Mutating a minibinder against a DUF393 domain-containing protein from Thermoprotei

Target sequence: MRSVLEVEVKDPAVIETLRSINSPTLFYDNYCRLCYRFAKAIWKLSRGRIAVVGMYSKEAGWLRSLMDLKTFSSVSWFVVPGKDIIYGGRSSIIPIVKEILIGLVKGGGNEFKDPMPTTCSEILPCGGIKGFIYRTIHILIKSHKVKLLYH

Starting binder: QMSPEELFKMINEAYELAKKLLKKRPELEEYRELIQALYRVYPGDPESALIFQKELQEIYEKLKEAAQ

All structures and outcomes here come from computational prediction, and no binding has been measured.

1. The first round is K19E+R40I+D45G. On the binder, Lys19 (helix 1) forms a salt bridge with target Glu122, Arg40 (helix 2) lies against Tyr31, Tyr56 and Leu124, and loop residue Asp45 contacts Lys58 and pairs with Arg64. The variant scores far below the start and is dropped. It cannot be placed reliably on the target, though charge reversal beside Glu122 and loss of the long arginine are both plausible causes.

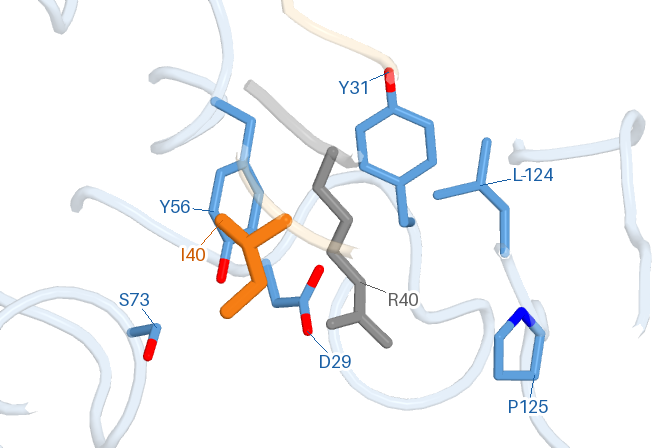
R40I laid onto the earlier pose near target Tyr31, Tyr56 and Leu124, with the old side chain gray, the new one orange and target residues blue. Throughout, dashed lines are the polar contacts of just the one model drawn; some don't hold up in repeat predictions, and the text doesn't count them.

2. E33R+F52K+E55A changes Glu33 in helix 2, which hydrogen-bonds to target Tyr134, and Phe52 and Glu55 in helix 3. Both of these rest on target Asp68 and Leu69, and Phe52 also reaches Arg64. The combination is predicted to be severely damaging. With no dependable pose, the responsible mutation cannot be identified.

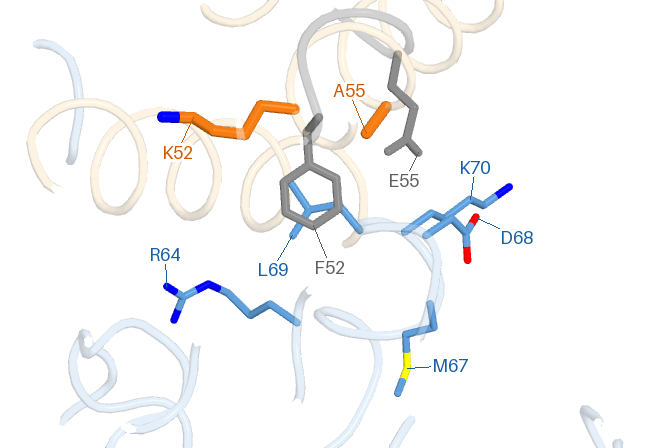
E55A and F52K beside target Arg64, Asp68 and Leu69.

3. In L34W+P43Y+I51E, the outgoing helix 2 residues are Leu34, against target Leu69 and Lys70, and Pro43, which grazes Tyr31. Ile51 in helix 3 sits on target Arg64 and Ser65. The modelled interface improves, making this the best design so far. Trp34 retains the Leu69 contact, Tyr43 meets target Tyr31 and Leu124, and Glu51 has no consistent partner. The added aromatic surface at 43 may help, but this round does not isolate it.

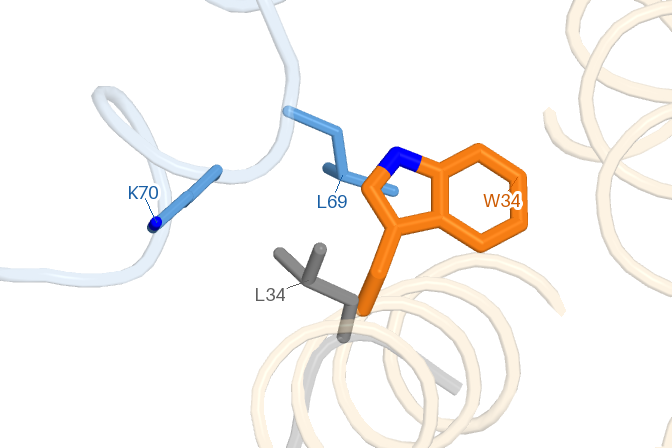
L34W next to target Leu69 and Lys70.

4. R40Y+G44Q+D45Q alters helix 2 and the following loop. Arg40 covers target Tyr31, Tyr56 and Leu124, the Gly44 backbone hydrogen-bonds to Tyr31, and Asp45 contacts Lys58. This underperforms the best design so far in silico. Tyr40 keeps the arginine's packing partners and Gln44 hydrogen-bonds to target Asn30 and Tyr31, but binder Gln36 loses contacts with Glu122 and Ile123, and binder Val41 leaves Tyr56. The extra bulk may shift the helix.

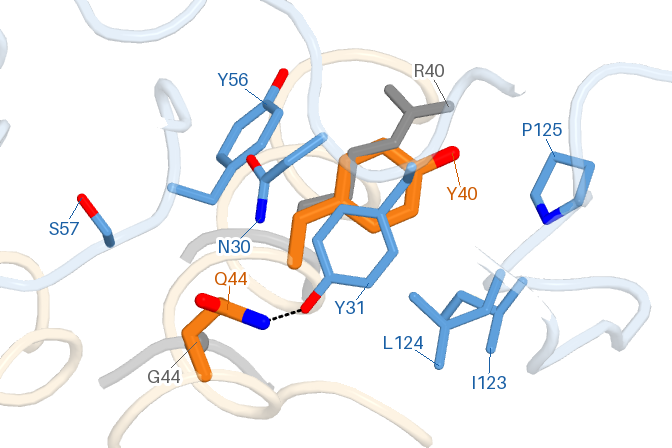
R40Y and G44Q among target Asn30, Tyr31, Tyr56 and Leu124.

5. W34Q replaces the helix 2 tryptophan resting on target Leu69. It is predicted to be advantageous and is carried forward. Gln34 lies along target Lys70, while binder Arg40 gains a hydrogen bond to the Pro125 backbone and binder Asp45 regains its salt bridge with Arg64. A slimmer, polar side chain probably suits this spot beside a lysine better than an indole does.

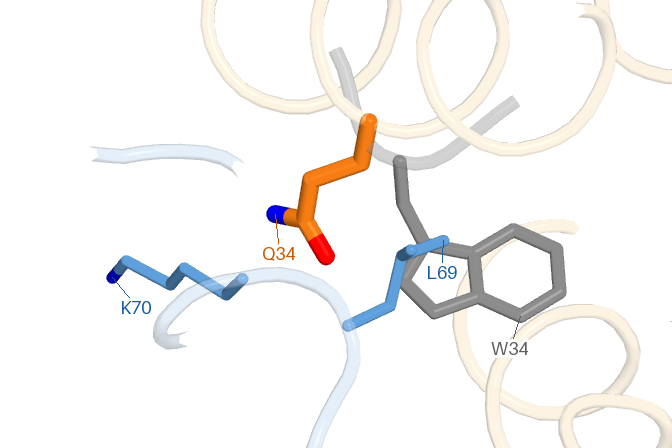
W34Q with target Leu69 and Lys70.

6. N12K+E30D+R40A+F52A spans all three helices. Asn12 has no regular contact, Glu30 pairs with target Lys70, Arg40 fills the target's Tyr31/Tyr56/Leu124 patch, and Phe52 covers its Arg64/Asp68/Leu69 patch. The modelled interface deteriorates sharply. Asp30 keeps the salt bridge and Ala40 still meets its patch, but the hydrogen bond to target Pro125 goes and Ala52 loses contact. Truncating two large interface residues is the likely cost.

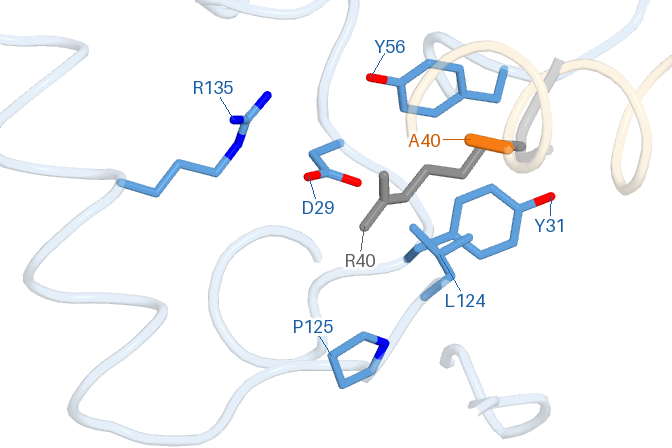
R40A facing target Tyr31, Tyr56, Leu124 and Pro125.

7. V41A trims a helix 2 valine that sits against target Tyr56 and Arg64. It scores below the best design so far. Ala41 only brushes Tyr56, suggesting that in this background the valine's methyl groups fill useful space.

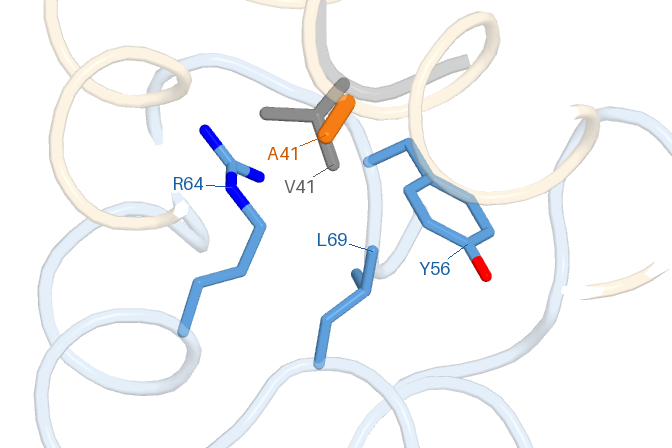
V41A near target Tyr56, Arg64 and Leu69.

8. Y15S+E30D+E33Y replaces Tyr15 in helix 1, which lies on target Glu122 and Ile123. In helix 2, Glu30 pairs with target Lys70 and Glu33 skims Tyr134. The set is predicted to be damaging. Tyr33 settles against Tyr134 and Asp30 holds the salt bridge, but Ser15 makes no lasting contact. Losing the ring over Ile123 may outweigh the gain at 33.

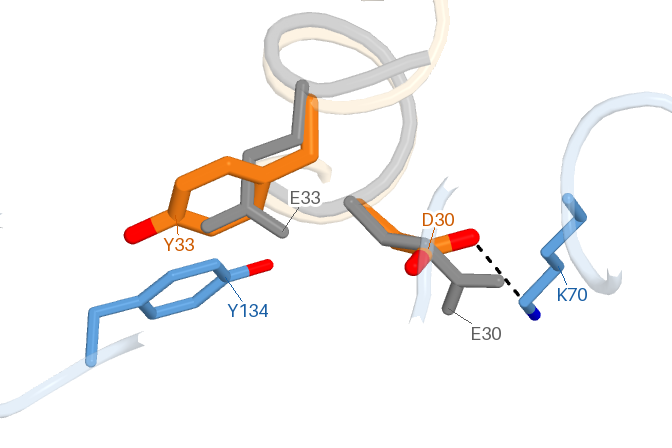
E33Y and E30D with target Tyr134 and Lys70.

9. F52Y adds a hydroxyl to the helix 3 ring covering target Arg64, Asp68 and Leu69. The variant underperforms in silico. Tyr52 hydrogen-bonds to the Arg64 backbone but packs only against Leu69, and binder Glu55 loses its packing with Asp68 and Leu69. Accommodating the hydroxyl seems to loosen the local fit here.

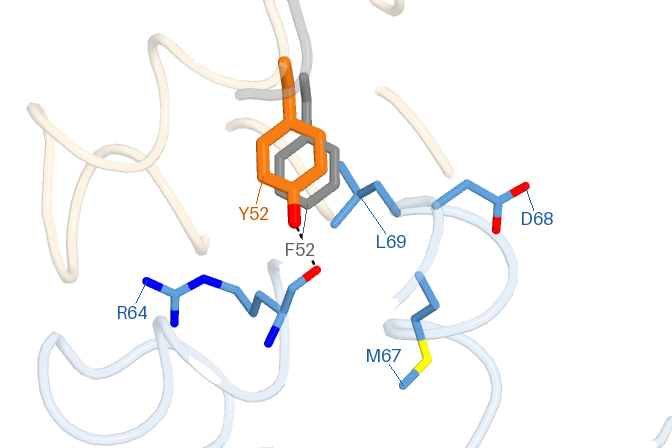
F52Y beside target Arg64, Met67, Asp68 and Leu69.

10. K19H+R40I+V41M replaces the helix 1 lysine paired with target Glu122, plus the helix 2 neighbours that together contact target Tyr31, Tyr56, Arg64, Leu124 and Pro125. It scores far below the best design so far, and no trustworthy pose emerges. R40I also appears in round 1, which makes a β-branched residue at 40 suspect, although it is never tested alone.

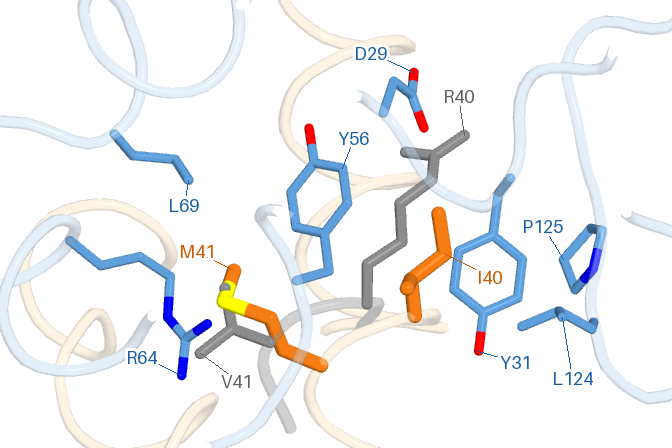
R40I and V41M near target Tyr31, Tyr56, Arg64 and Leu124.

11. Y39S+E51L+F52I+E55A removes Tyr39 (helix 2) from target Ile123. In helix 3, Glu51 lightly touches target Gly61, Arg64 and Ser65, while Phe52 and Glu55 share Asp68 and Leu69. The result is predicted to be highly damaging. Ser39 barely reaches the target and none of the new helix 3 residues holds a contact, so that helix has probably lost much of its grip.

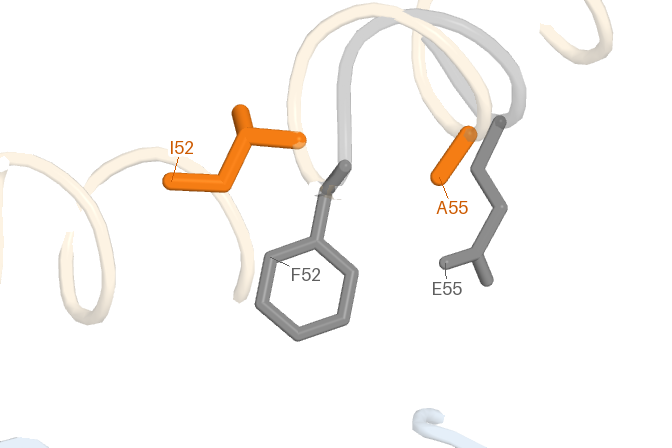
F52I and E55A, with the earlier binder laid onto the new pose.

12. E33Q neutralizes a helix 2 glutamate at the edge of target Tyr134. The mutation is predicted to be tolerated, scoring about level with the best design so far, and is not kept. Gln33 makes the same faint contact, so charge here seems to matter little.

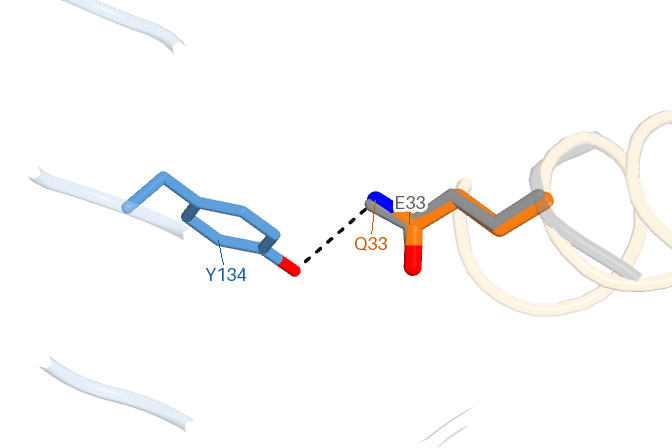
E33Q next to target Tyr134.

13. E55D shortens a helix 3 acid that presses on target Asp68 and Leu69 and hydrogen-bonds to the Leu69 backbone. It outperforms the best design so far in silico and is retained. Asp55 preserves both Leu69 interactions and, though still near Asp68, no longer packs against it. Less crowding between two negative residues is a plausible reason.

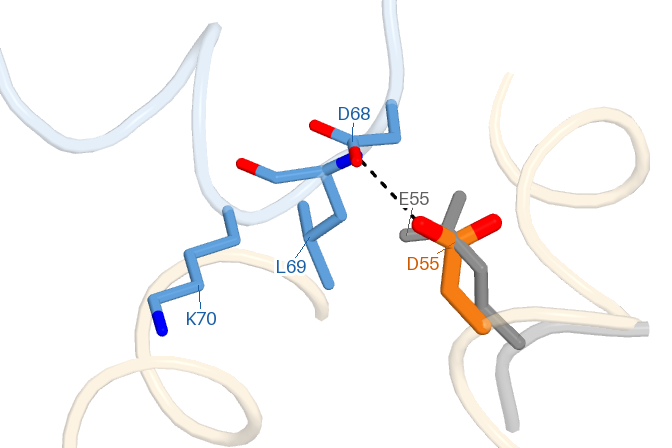
E55D beside target Asp68, Leu69 and Lys70.

14. V41A+G44D+F52Y changes Val41, on target Tyr56 and Arg64, and Gly44, which skims Tyr31, Tyr56 and Lys58 from the end of helix 2. It also changes Phe52, on target Arg64, Asp68 and Leu69. The modelled interface deteriorates greatly. Asp44 hydrogen-bonds to Tyr31, but Ala41 and Tyr52 both lose Arg64, and binder Gln36 loses contacts with Glu122 and Ile123. These losses presumably outweigh the new bond.

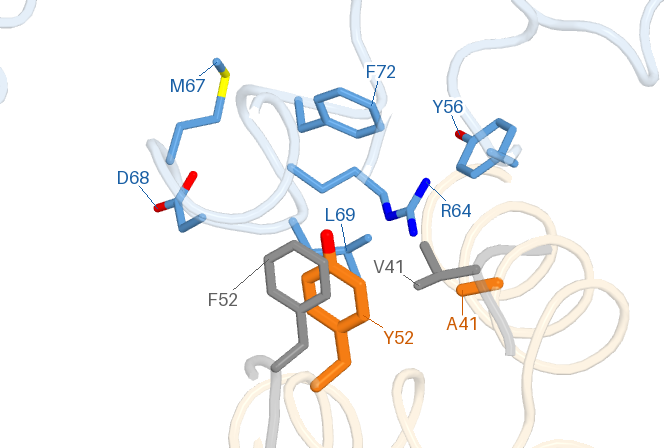
F52Y and V41A around target Tyr56, Arg64 and Leu69.

15. F52Y is now tried alone in the Asp55 background, where Phe52 still spans target Arg64, Asp68 and Leu69. It is far inferior by the score. Tyr52 keeps only Leu69 and makes no hydrogen bond to the target, so the hydroxyl apparently costs packing without compensation.

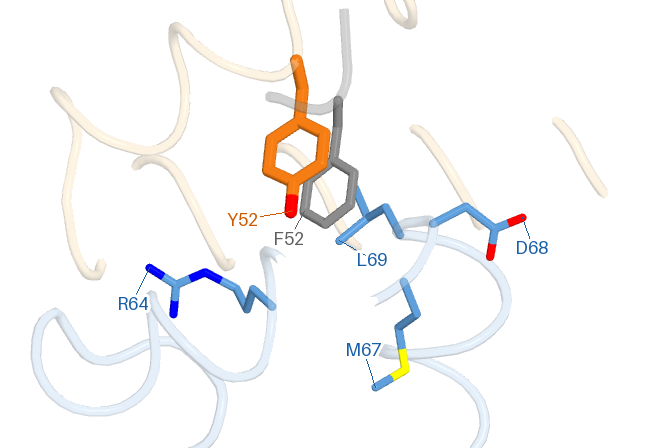
F52Y with target Arg64, Met67, Asp68 and Leu69.

16. Y43K replaces the helix 2 tyrosine lying over target Ile123 and Leu124. It scores below the best design so far. Lys43 only grazes target Tyr31 and Leu124, and a flexible, charged chain likely covers this hydrophobic surface less well than a ring.

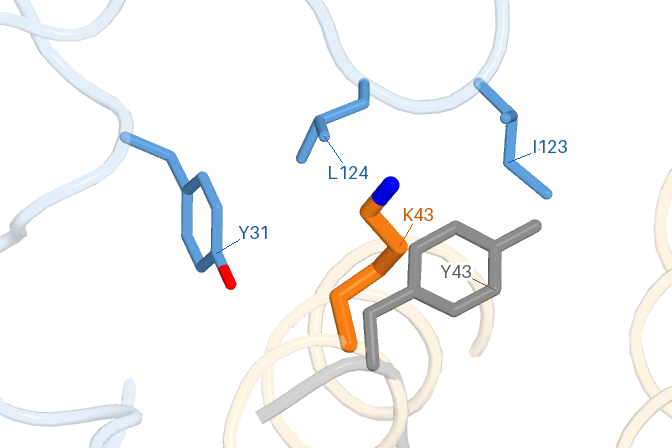
Y43K near target Tyr31, Ile123 and Leu124.

17. L22V+V41A+Y43K+F52Y includes Leu22 in helix 1, which has no consistent target contact. Val41 touches target Tyr56 and Arg64, Tyr43 touches Ile123 and Leu124, and Phe52 touches Arg64, Asp68 and Leu69. The combination is superior by the score and is kept. Tyr52 now retains all the phenylalanine's partners and hydrogen-bonds to the backbones of target Arg64 and Met67. Ala41 meets Arg64, Lys43 remains marginal, and Val22 stays off the target. Because V41A, Y43K and F52Y each underperformed alone, their effects evidently depend on context. The helices may settle differently and seat the tyrosine better, but the contacts do not show why, and L22V is never isolated.

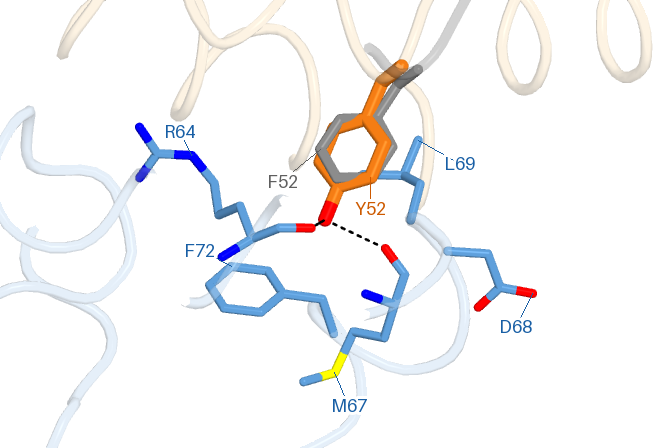
F52Y among target Arg64, Met67, Asp68, Leu69 and Phe72.

The round 17 design is the best overall and scores far above the start. It carries L22V+L34Q+V41A+P43K+I51E+F52Y+E55D, and its interface is predicted with confidence.

Final binder: QMSPEELFKMINEAYELAKKLVKKRPELEEYREQIQALYRAYKGDPESALEYQKDLQEIYEKLKEAAQ

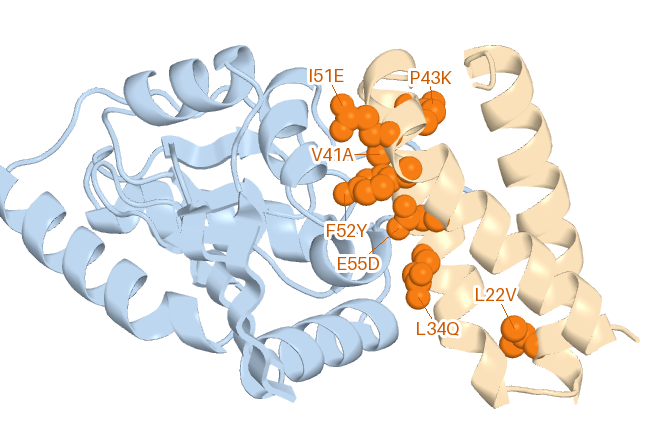
The final complex, with the target pale blue, the binder pale orange and side chains that differ from the start as orange spheres.

For this target, the predictions favor an aromatic ring at binder position 52 over target Arg64, Asp68 and Leu69. Phenylalanine is the safer choice, since tyrosine comes out ahead only where it keeps that packing and also bonds to the backbone. Position 55 prefers aspartate to glutamate for reaching the Leu69 backbone, and position 34 prefers glutamine to tryptophan beside target Lys70.

Every improving design keeps binder Arg40 across target Tyr31, Tyr56 and Leu124. Each also keeps binder Tyr15, Lys19, Gln36 and Tyr39, which supply rings for target Ile123 and polar partners for Glu122. Support for these positions is less direct, as none is mutated alone. Position 33 accepts either glutamate or glutamine.

The predictions argue against non-aromatic residues at 52, replacing Arg40, or trading existing packing for a new hydrogen bond. As single changes, they also disfavor trimming Val41 or removing the ring at 43, and accept both only within the final combination.